# Side-chain requirements of a minibinder for a Bacteroidota helix-turn-helix regulator

The site on this helix-turn-helix transcriptional regulator from Bacteroidota posed a mixed chemical problem. Leucines and phenylalanines lay beside charged side chains and an exposed stretch of backbone, so a binder had to cover nonpolar surface while accommodating groups that would otherwise face water.

Target sequence: MEKHKEEKLKKFGLHIKKLRTELNLSQDNVALNSDKLIKATISEIENGKRNLSFTTLLDLAKGLGKHPRELLDFDFETYYDELDSADNSEKK

Starting minibinder, 88 residues: SSVREIVIRNTNSPRGLAEGARELLEMADELEEEGDEEAEEEIEDIRDMAEEMADVAEDLQEEYPGGGDEEELEETLRLVLFFLLFLA

Predicted complex (target, then binder):
Amino acid sequence: MEKHKEEKLKKFGLHIKKLRTELNLSQDNVALNSDKLIKATISEIENGKRNLSFTTLLDLAKGLGKHPRELLDFDFETYYDELDSADNSEKK
Amino acid sequence: SSVREIVIRNTNSPRGLAEGARELLEMADELEEEGDEEAEEEIEDIRDMAEEMADVAEDLQEEYPGGGDEEELEETLRLVLFFLLFLA
Repeated sequence: MEKHKEEKLKKFGLHIKKLRTELNLSQDNVALNSDKLIKATISEIENGKRNLSFTTLLDLAKGLGKHPRELLDFDFETYYDELDSADNSEKK
Repeated sequence: SSVREIVIRNTNSPRGLAEGARELLEMADELEEEGDEEAEEEIEDIRDMAEEMADVAEDLQEEYPGGGDEEELEETLRLVLFFLLFLA
């Protein structure tokens, strides 16, 4: 159970790091653009070492200049759909 | 799971979030009373989720004290739902 939460937080952190680097932003840039985040917190999030609160999600999105939904848009539902997508559309 | 069901059923209003938090605490208490020492991490995770739901409920009540703009509140609650399901 905690193992599955750790995996989710690590995947989230990798997604955040990808978004940040694609925007050519440093962790300091994200912190400066946010209301309360500091570089250390962003590093912990990117490495999956920190539980995520809703207010932290919003502040992180502000720091990245992204809508918060974009931070959560990394295949959460597709993960399950891939396991079930095998054959049931064949009647089309 | 029961955690996901409580989140889905209750993330419809700030008061619903507070009620969902209480339901999660009851689930955690029932698991703790069962005495399974190996479930301690699960119990802590459930309590962390309850705390998050309660915190969001407080924040939203402060931001929308009379219900506020229902479109903005509904959009925010949908985002909260995605977030909580991600955590669950």

Every structure and every effect reported here was predicted by computer rather than measured. Each variant was made from, and compared with, the best design at that point, called the baseline.

1. The binder was changed by E52L, F83I and L85F. Its Glu52, in helix 3, had touched target Ser53 and hydrogen-bonded to the Phe54 backbone. In helix 4, Phe83 had rested on target Leu52, Ser53, Phe54 and Leu57, while Leu85 had grazed Lys8. A large impairment of predicted binding followed. The variant could not be placed reliably on the target, and no single change could be blamed.

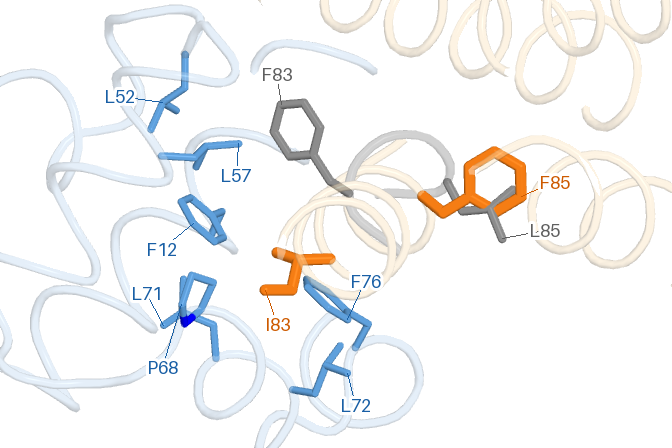
F83I and L85F near target Leu52, Leu57 and Leu72, with old side chains in gray, new ones in orange and target residues in blue. The close-ups each come from a single predicted structure, whose polar contacts are dashed; a bond that most other predictions lack is treated as absent in the text.

2. R4K replaced a helix 1 arginine that had no persistent contact with the target. The predicted interaction was essentially unaffected, and the baseline stood. Lys4 formed a salt bridge with target Glu82, and binder Leu85 reached target Leu83, without evident benefit.

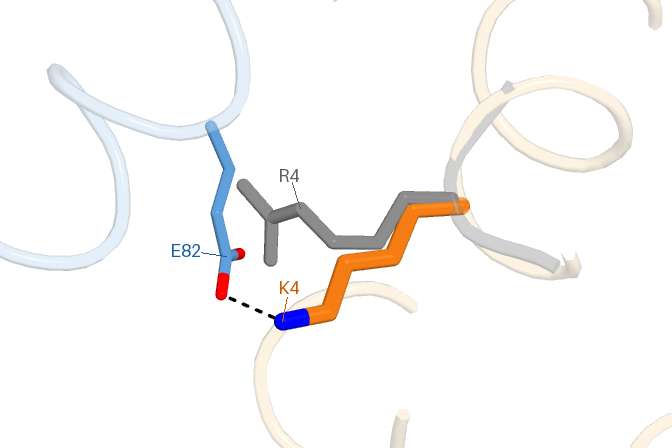
R4K beside target Glu82, with the old binder superimposed on the new pose.

3. R4M put methionine in place of the same unengaged arginine. The variant was dropped, as it was predicted to bind worse. Met4 also lacked a lasting partner, so contacts did not explain the loss. Since lysine had been tolerated, positive charge may have mattered here.

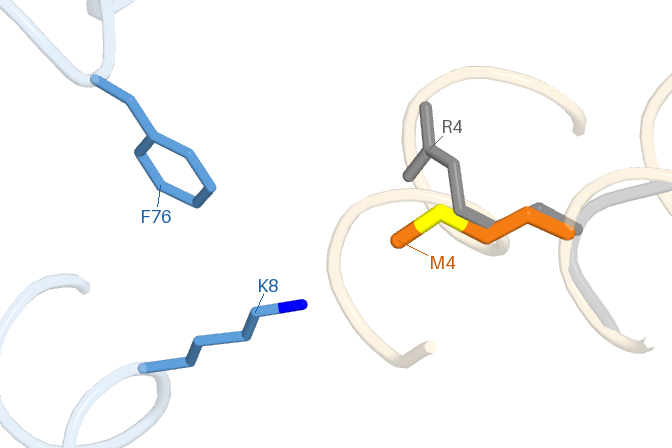
R4M with target Lys8 and Phe76.

4. S1E, E52D and F83Y altered the binder's unengaged first residue and two residues lying against target Ser53 and Phe54. The predicted affinity trailed that of the baseline by a wide margin. The binder shifted, Asp52 held no stable contact, and Tyr83 hydrogen-bonded to the backbone of target Leu52 but left Leu57. Aspartate may have been too short, although its effect was not isolated.

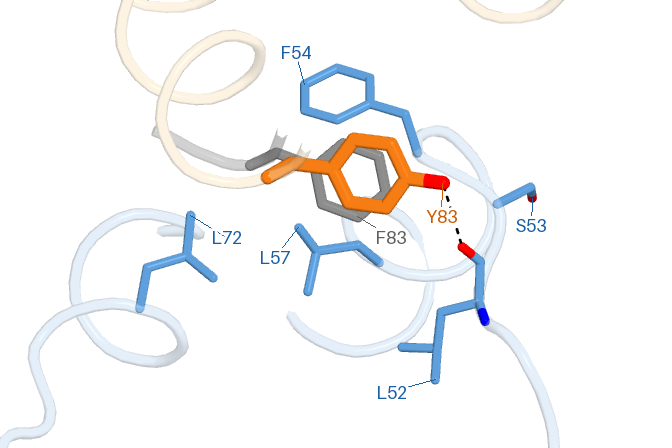
F83Y among target Leu52, Ser53, Phe54 and Leu57.

5. The binder was changed by F83Y alone, adding a hydroxyl to the ring seated on target Leu52, Ser53, Phe54 and Leu57. Predicted binding was severely impaired. Tyr83 hydrogen-bonded to the backbone of target Leu52 and Phe54, and binder Asp45 gained a salt bridge to Lys5, but binder Glu52 left Ser53. The new bonds probably failed to repay the cost of dehydrating and accommodating the hydroxyl.

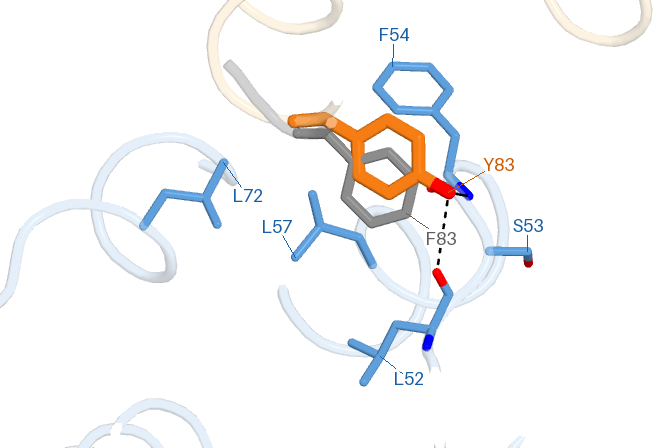
F83Y with target Leu52, Phe54, Leu57 and Leu72.

6. D48Y, E52Q and F83H were combined. Asp48, in helix 3, had only brushed target Lys5 and Asn51, whereas binder Glu52 and Phe83 had engaged Ser53 and Phe54. The modelled interaction suffered greatly. No dependable arrangement of the complex emerged, leaving the structural cause unresolved.

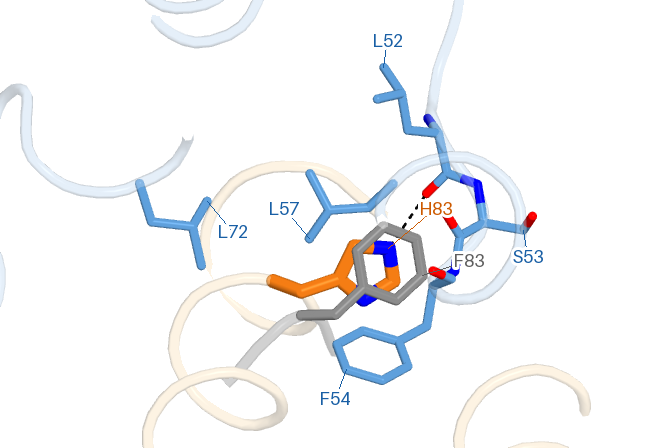
F83H near target Leu52, Ser53 and Phe54.

7. F83H alone put a smaller, polar ring in place of the phenyl group against target Leu52, Ser53, Phe54 and Leu57. The variant was discarded, with far weaker predicted binding. His83 hydrogen-bonded to the target backbone but lost packing on both leucines, and as the binder moved, its Phe86 left Phe12 and Leu72. As with tyrosine, polar bonds appeared a poor substitute for a close nonpolar fit.

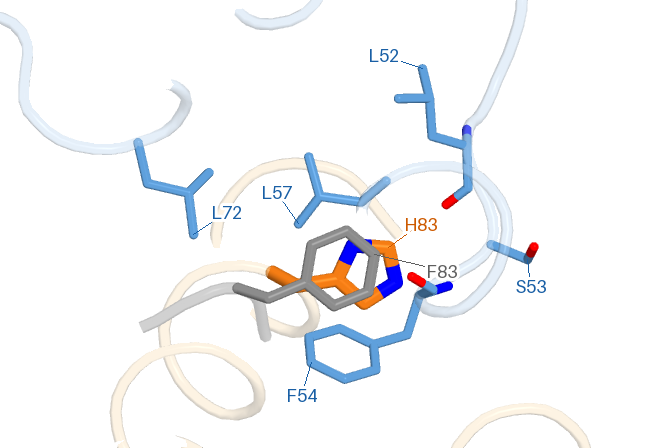
F83H with target Leu52, Phe54, Leu57 and Leu72.

8. E42R reversed the charge of a helix 3 residue that had leaned on target Met1. The predicted affinity far exceeded that of the baseline, and the change was carried forward. Arg42 lay against target Glu2, binder Asp45 hydrogen-bonded to the Glu2 backbone, and binder Glu41 exchanged its close approach to Glu2 for contact with Met1. Relief of repulsion between this acidic stretch and the target glutamate was the likely reason.

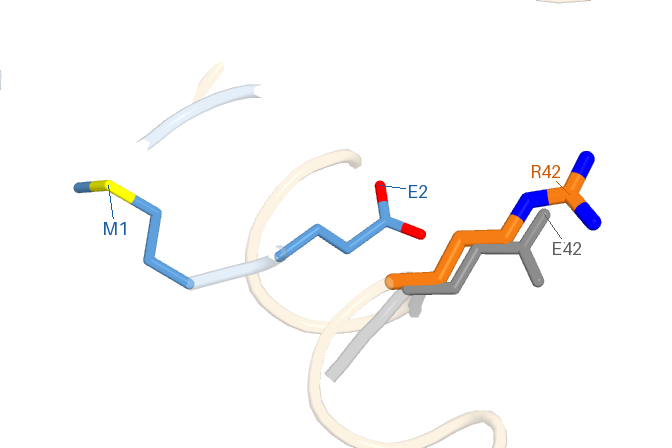
E42R beside target Met1 and Glu2.

9. The binder was changed by E41P, D45N and L87Q. Its Glu41 and Asp45 had touched target Met1, with Asp45 bonded to the Glu2 backbone yet close to that residue's negative charge. Leu87, ending helix 4, had skimmed target Lys5, Lys8, Leu9 and Leu52. Predicted binding was enhanced, and all three changes entered the baseline. Pro41 remained on Met1, Asn45 hydrogen-bonded to Lys5, and Gln87 bonded to Lys5, Asn51 and the Leu52 backbone. Both this polar network and the removal of negative charge may have contributed.

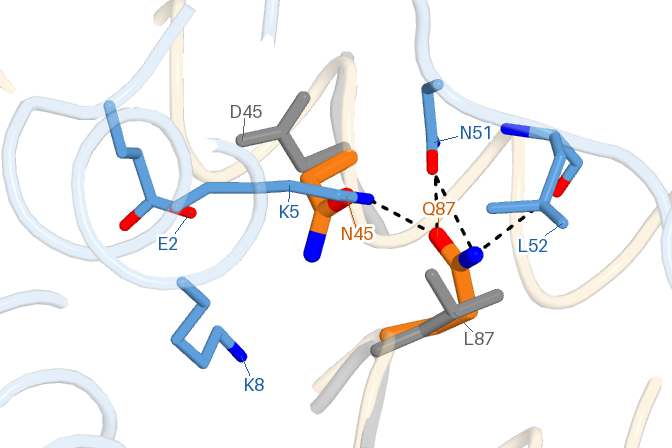
L87Q and D45N near target Glu2, Lys5, Asn51 and Leu52, with the old binder superimposed on the new pose.

10. E34R, L79R and F86H were introduced together. Glu34, in helix 2, had made no lasting contact. In helix 4, Leu79 had covered target Phe54, Pro68 and Arg69, while Phe86 had met Lys8, Leu9, Phe12 and Leu72. The predicted interaction suffered heavily, and the binder's placement became uncertain. Polar groups at two largely nonpolar contacts were a plausible cause, though the changes were not separated.

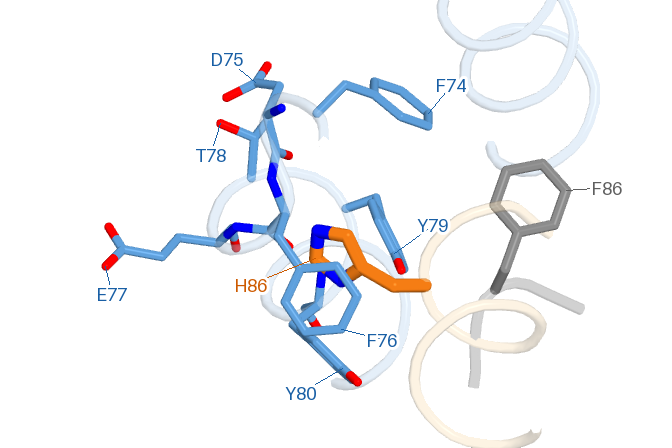
F86H with target Phe74, Phe76 and Tyr79, the variant being superimposed on the earlier design's pose.

11. F82L replaced a helix 4 ring that had made only glancing contact with target Leu72 and Tyr80. The variant was predicted to bind better and was kept as the baseline. Leu82 settled against target Leu72 and Phe76, and binder Phe86 also reached Phe76. Removing the bulky ring may have let these surfaces fit more closely.

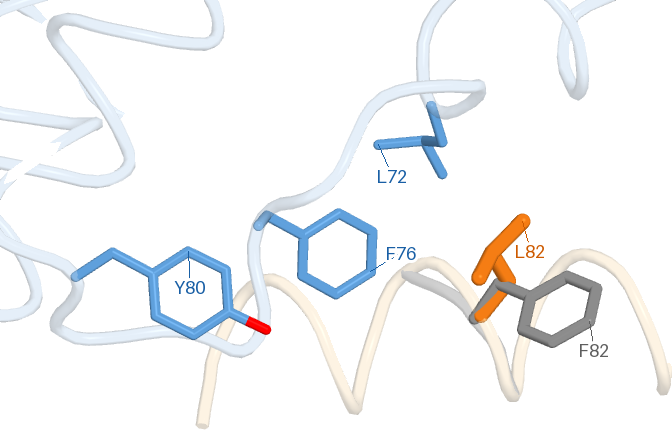
F82L with target Leu72, Phe76 and Tyr80.

12. L82D put a carboxylate where binder Leu82 had met target Leu72 and Phe76. The computed affinity roughly equalled that of the baseline, which retained leucine. Asp82 scarcely reached either target residue. The earlier gain therefore seemed to owe more to losing phenylalanine than to the contacts of leucine itself.

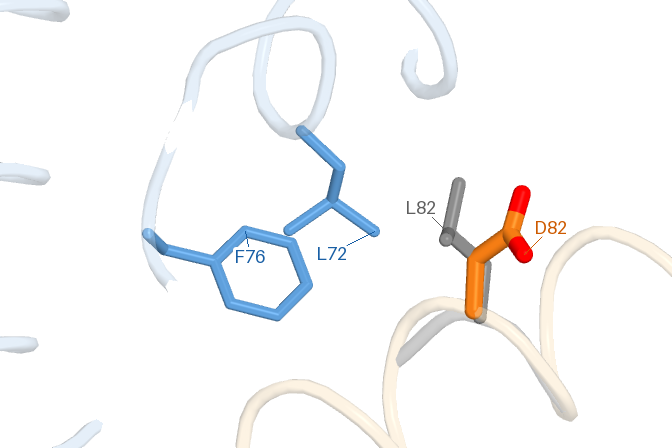
L82D beside target Leu72 and Phe76.

13. The binder was changed by Q87L, reverting the glutamine that had hydrogen-bonded to target Lys5, Asn51 and Leu52. Impairment of predicted binding followed. Leu87 made only marginal contacts, and the binder shifted, parting its Pro41 from Met1 and its Leu82 from Leu72 and Phe76. This single change supported a contribution from Gln87 itself, probably through bonds that held the helix end in register.

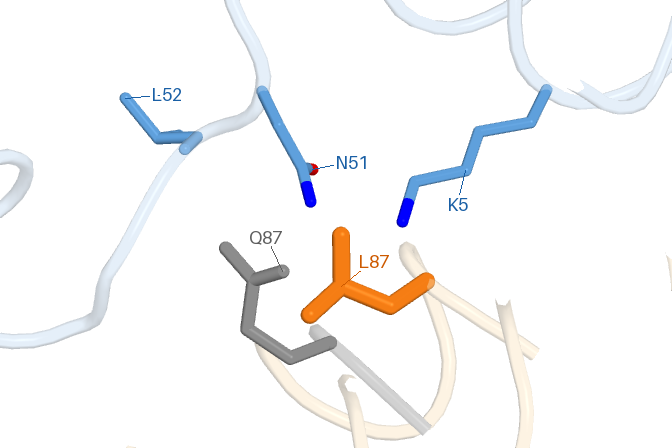
Q87L with target Lys5, Asn51 and Leu52.

14. E70P placed proline at a helix 4 position with no regular partner on the target. The modelled interaction was largely unaffected, and the change was not adopted. Pro70 likewise stayed clear of the target, while binder Leu82 lost contact with Phe76, consistent with that contact mattering little.

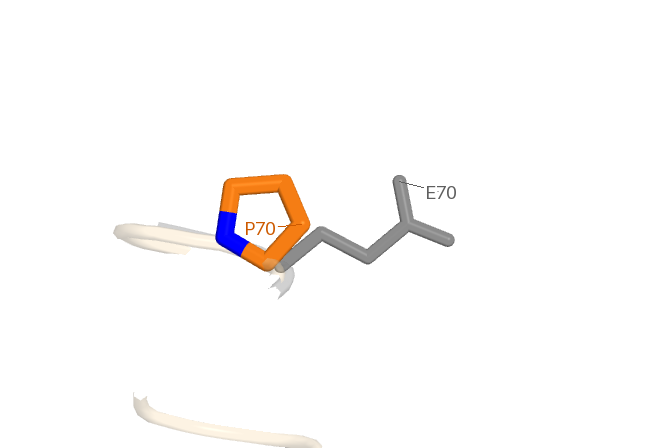
E70P with the old binder superimposed on the new pose and no target residue near enough to be drawn.

15. L82A, F86D and A88T altered the binder's C-terminal end. Leu82 had touched target Leu72 and Phe76, Phe86 had nestled among Lys8, Leu9, Phe12, Leu72, Phe74 and Phe76, and Ala88 had grazed His4 and Lys8. The variant was dropped, being predicted to bind far worse. In a displaced pose, Ala82 met Phe74 and Phe76, and the Thr88 backbone bonded to Lys8. Asp86 kept its backbone bond to Lys8 but packed only against Leu72. Exchanging a large ring for a charge in this hydrophobic pocket was the likeliest cause, though it was not tested alone.

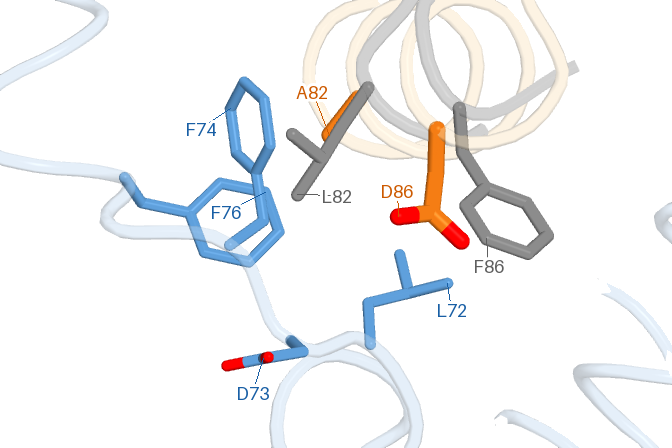
F86D and L82A near target Leu72, Phe74 and Phe76, with the old binder superimposed on the new pose.

16. L79N, F83Y and F86L changed three helix 4 residues, of which the first two had shared target Phe54 and the third had filled the pocket around Phe12. The predicted affinity trailed that of the baseline. In the altered pose, Asn79 lacked contact with target Pro68, Tyr83 again bonded to the target backbone, and Leu86 reached only Lys8 and Phe12. Reduced nonpolar coverage may have caused the loss, perhaps cushioned by new contacts of binder Leu82 and Leu85 with target Tyr79.

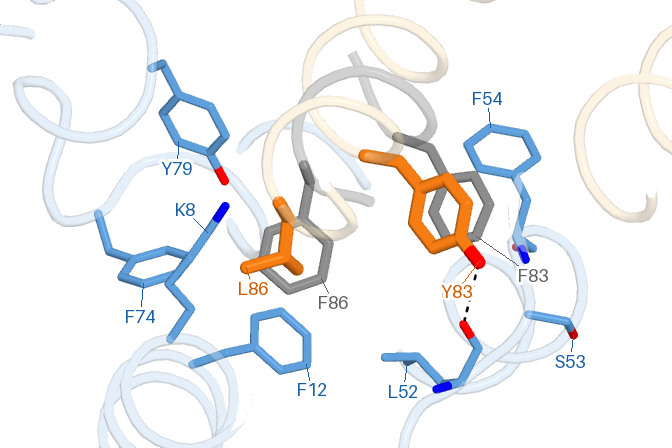
F86L and F83Y with target Lys8, Phe12, Leu52 and Phe54.

17. The binder was changed by F83V, substituting a small branched side chain for the ring on target Leu52, Ser53, Phe54 and Leu57. Predicted binding was greatly impaired. Val83 touched the same residues, but the binder moved, and its Pro41, Arg42 and Val56 lost Met1, Glu2 and Phe54, respectively. Hydrophobicity alone seemed insufficient, and the ring's size and shape probably helped position helix 3 as well.

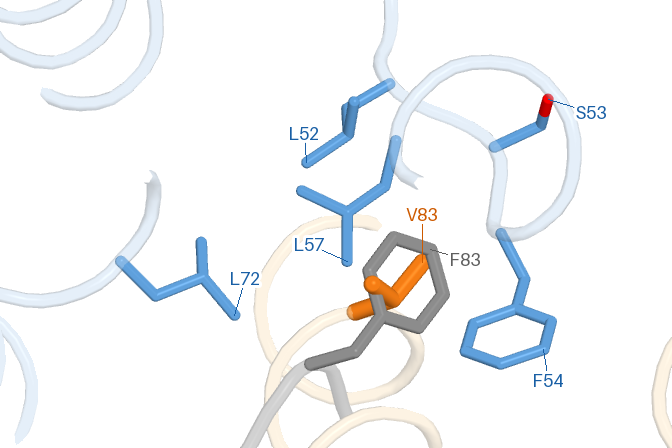
F83V among target Leu52, Ser53, Phe54 and Leu57.

18. F83L, L85K and Q87Y were combined in helix 4. Phe83 had occupied the patch around target Phe54, the Leu85 backbone had bonded to Lys8, and Gln87 had linked Lys5, Asn51 and Leu52. The predicted interaction suffered severely. In the shifted complex, Leu83 retained only Phe54, Lys85 hardly met Lys8, and Tyr87 lay against Lys5, hydrogen-bonding only to the Leu52 backbone. Losses of packing and polar bonds probably acted together.

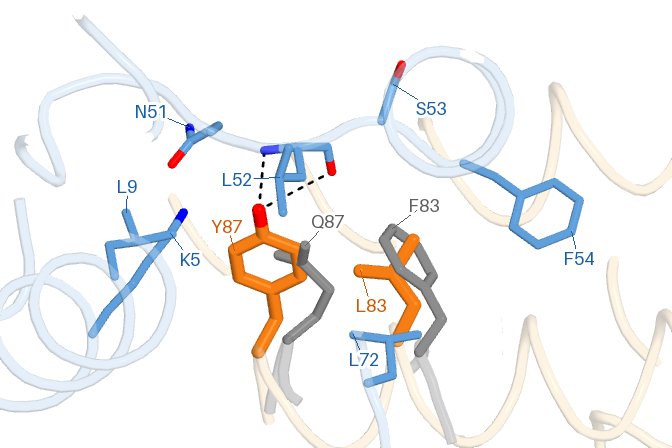
Q87Y and F83L with target Lys5, Asn51, Leu52 and Phe54.

The best design overall carried E41P, E42R, D45N, F82L and L87Q. It was predicted to bind far better than the starting design, and its interface was modelled with confidence.

Final sequence: SSVREIVIRNTNSPRGLAEGARELLEMADELEEEGDEEAEPRIENIRDMAEEMADVAEDLQEEYPGGGDEEELEETLRLVLLFLLFQA

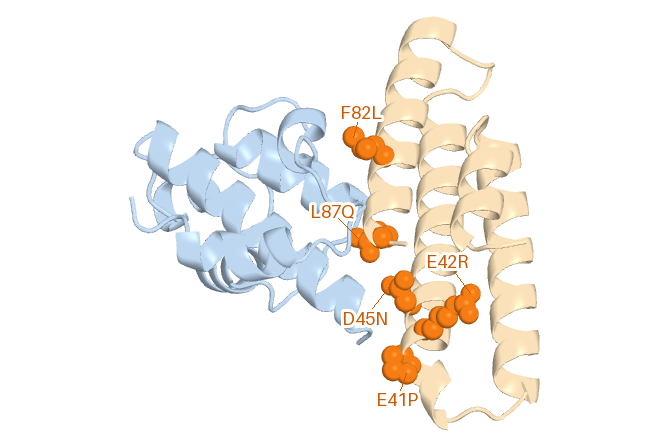
The whole final complex, with the target in pale blue, the binder in pale orange and side chains that differ from the start as orange spheres.

The predictions favored a nonpolar core on binder helix 4, with phenylalanine at position 83 against target Leu52, Ser53, Phe54 and Leu57. Tyrosine, histidine and valine there were each very costly. Binder Phe86, in the pocket around target Phe12, and Leu79, beside Phe54 and Pro68, also appeared to need hydrophobic bulk, although that evidence came only from combined changes. Binder Glu52, Val56 and Val80 completed the cover over Phe54. Position 82 was more permissive, with leucine preferred to phenylalanine and aspartate about equal to leucine.

Around this core, the predictions favored polar complementarity: arginine at binder position 42 near target Glu2, glutamine at 87 to bond with Lys5, Asn51 and the Leu52 backbone, and, less certainly, asparagine at 45 beside Lys5. They disfavored clustered acids facing Glu2, as well as smaller or more polar side chains in place of the core phenylalanines, even where those offered additional hydrogen bonds.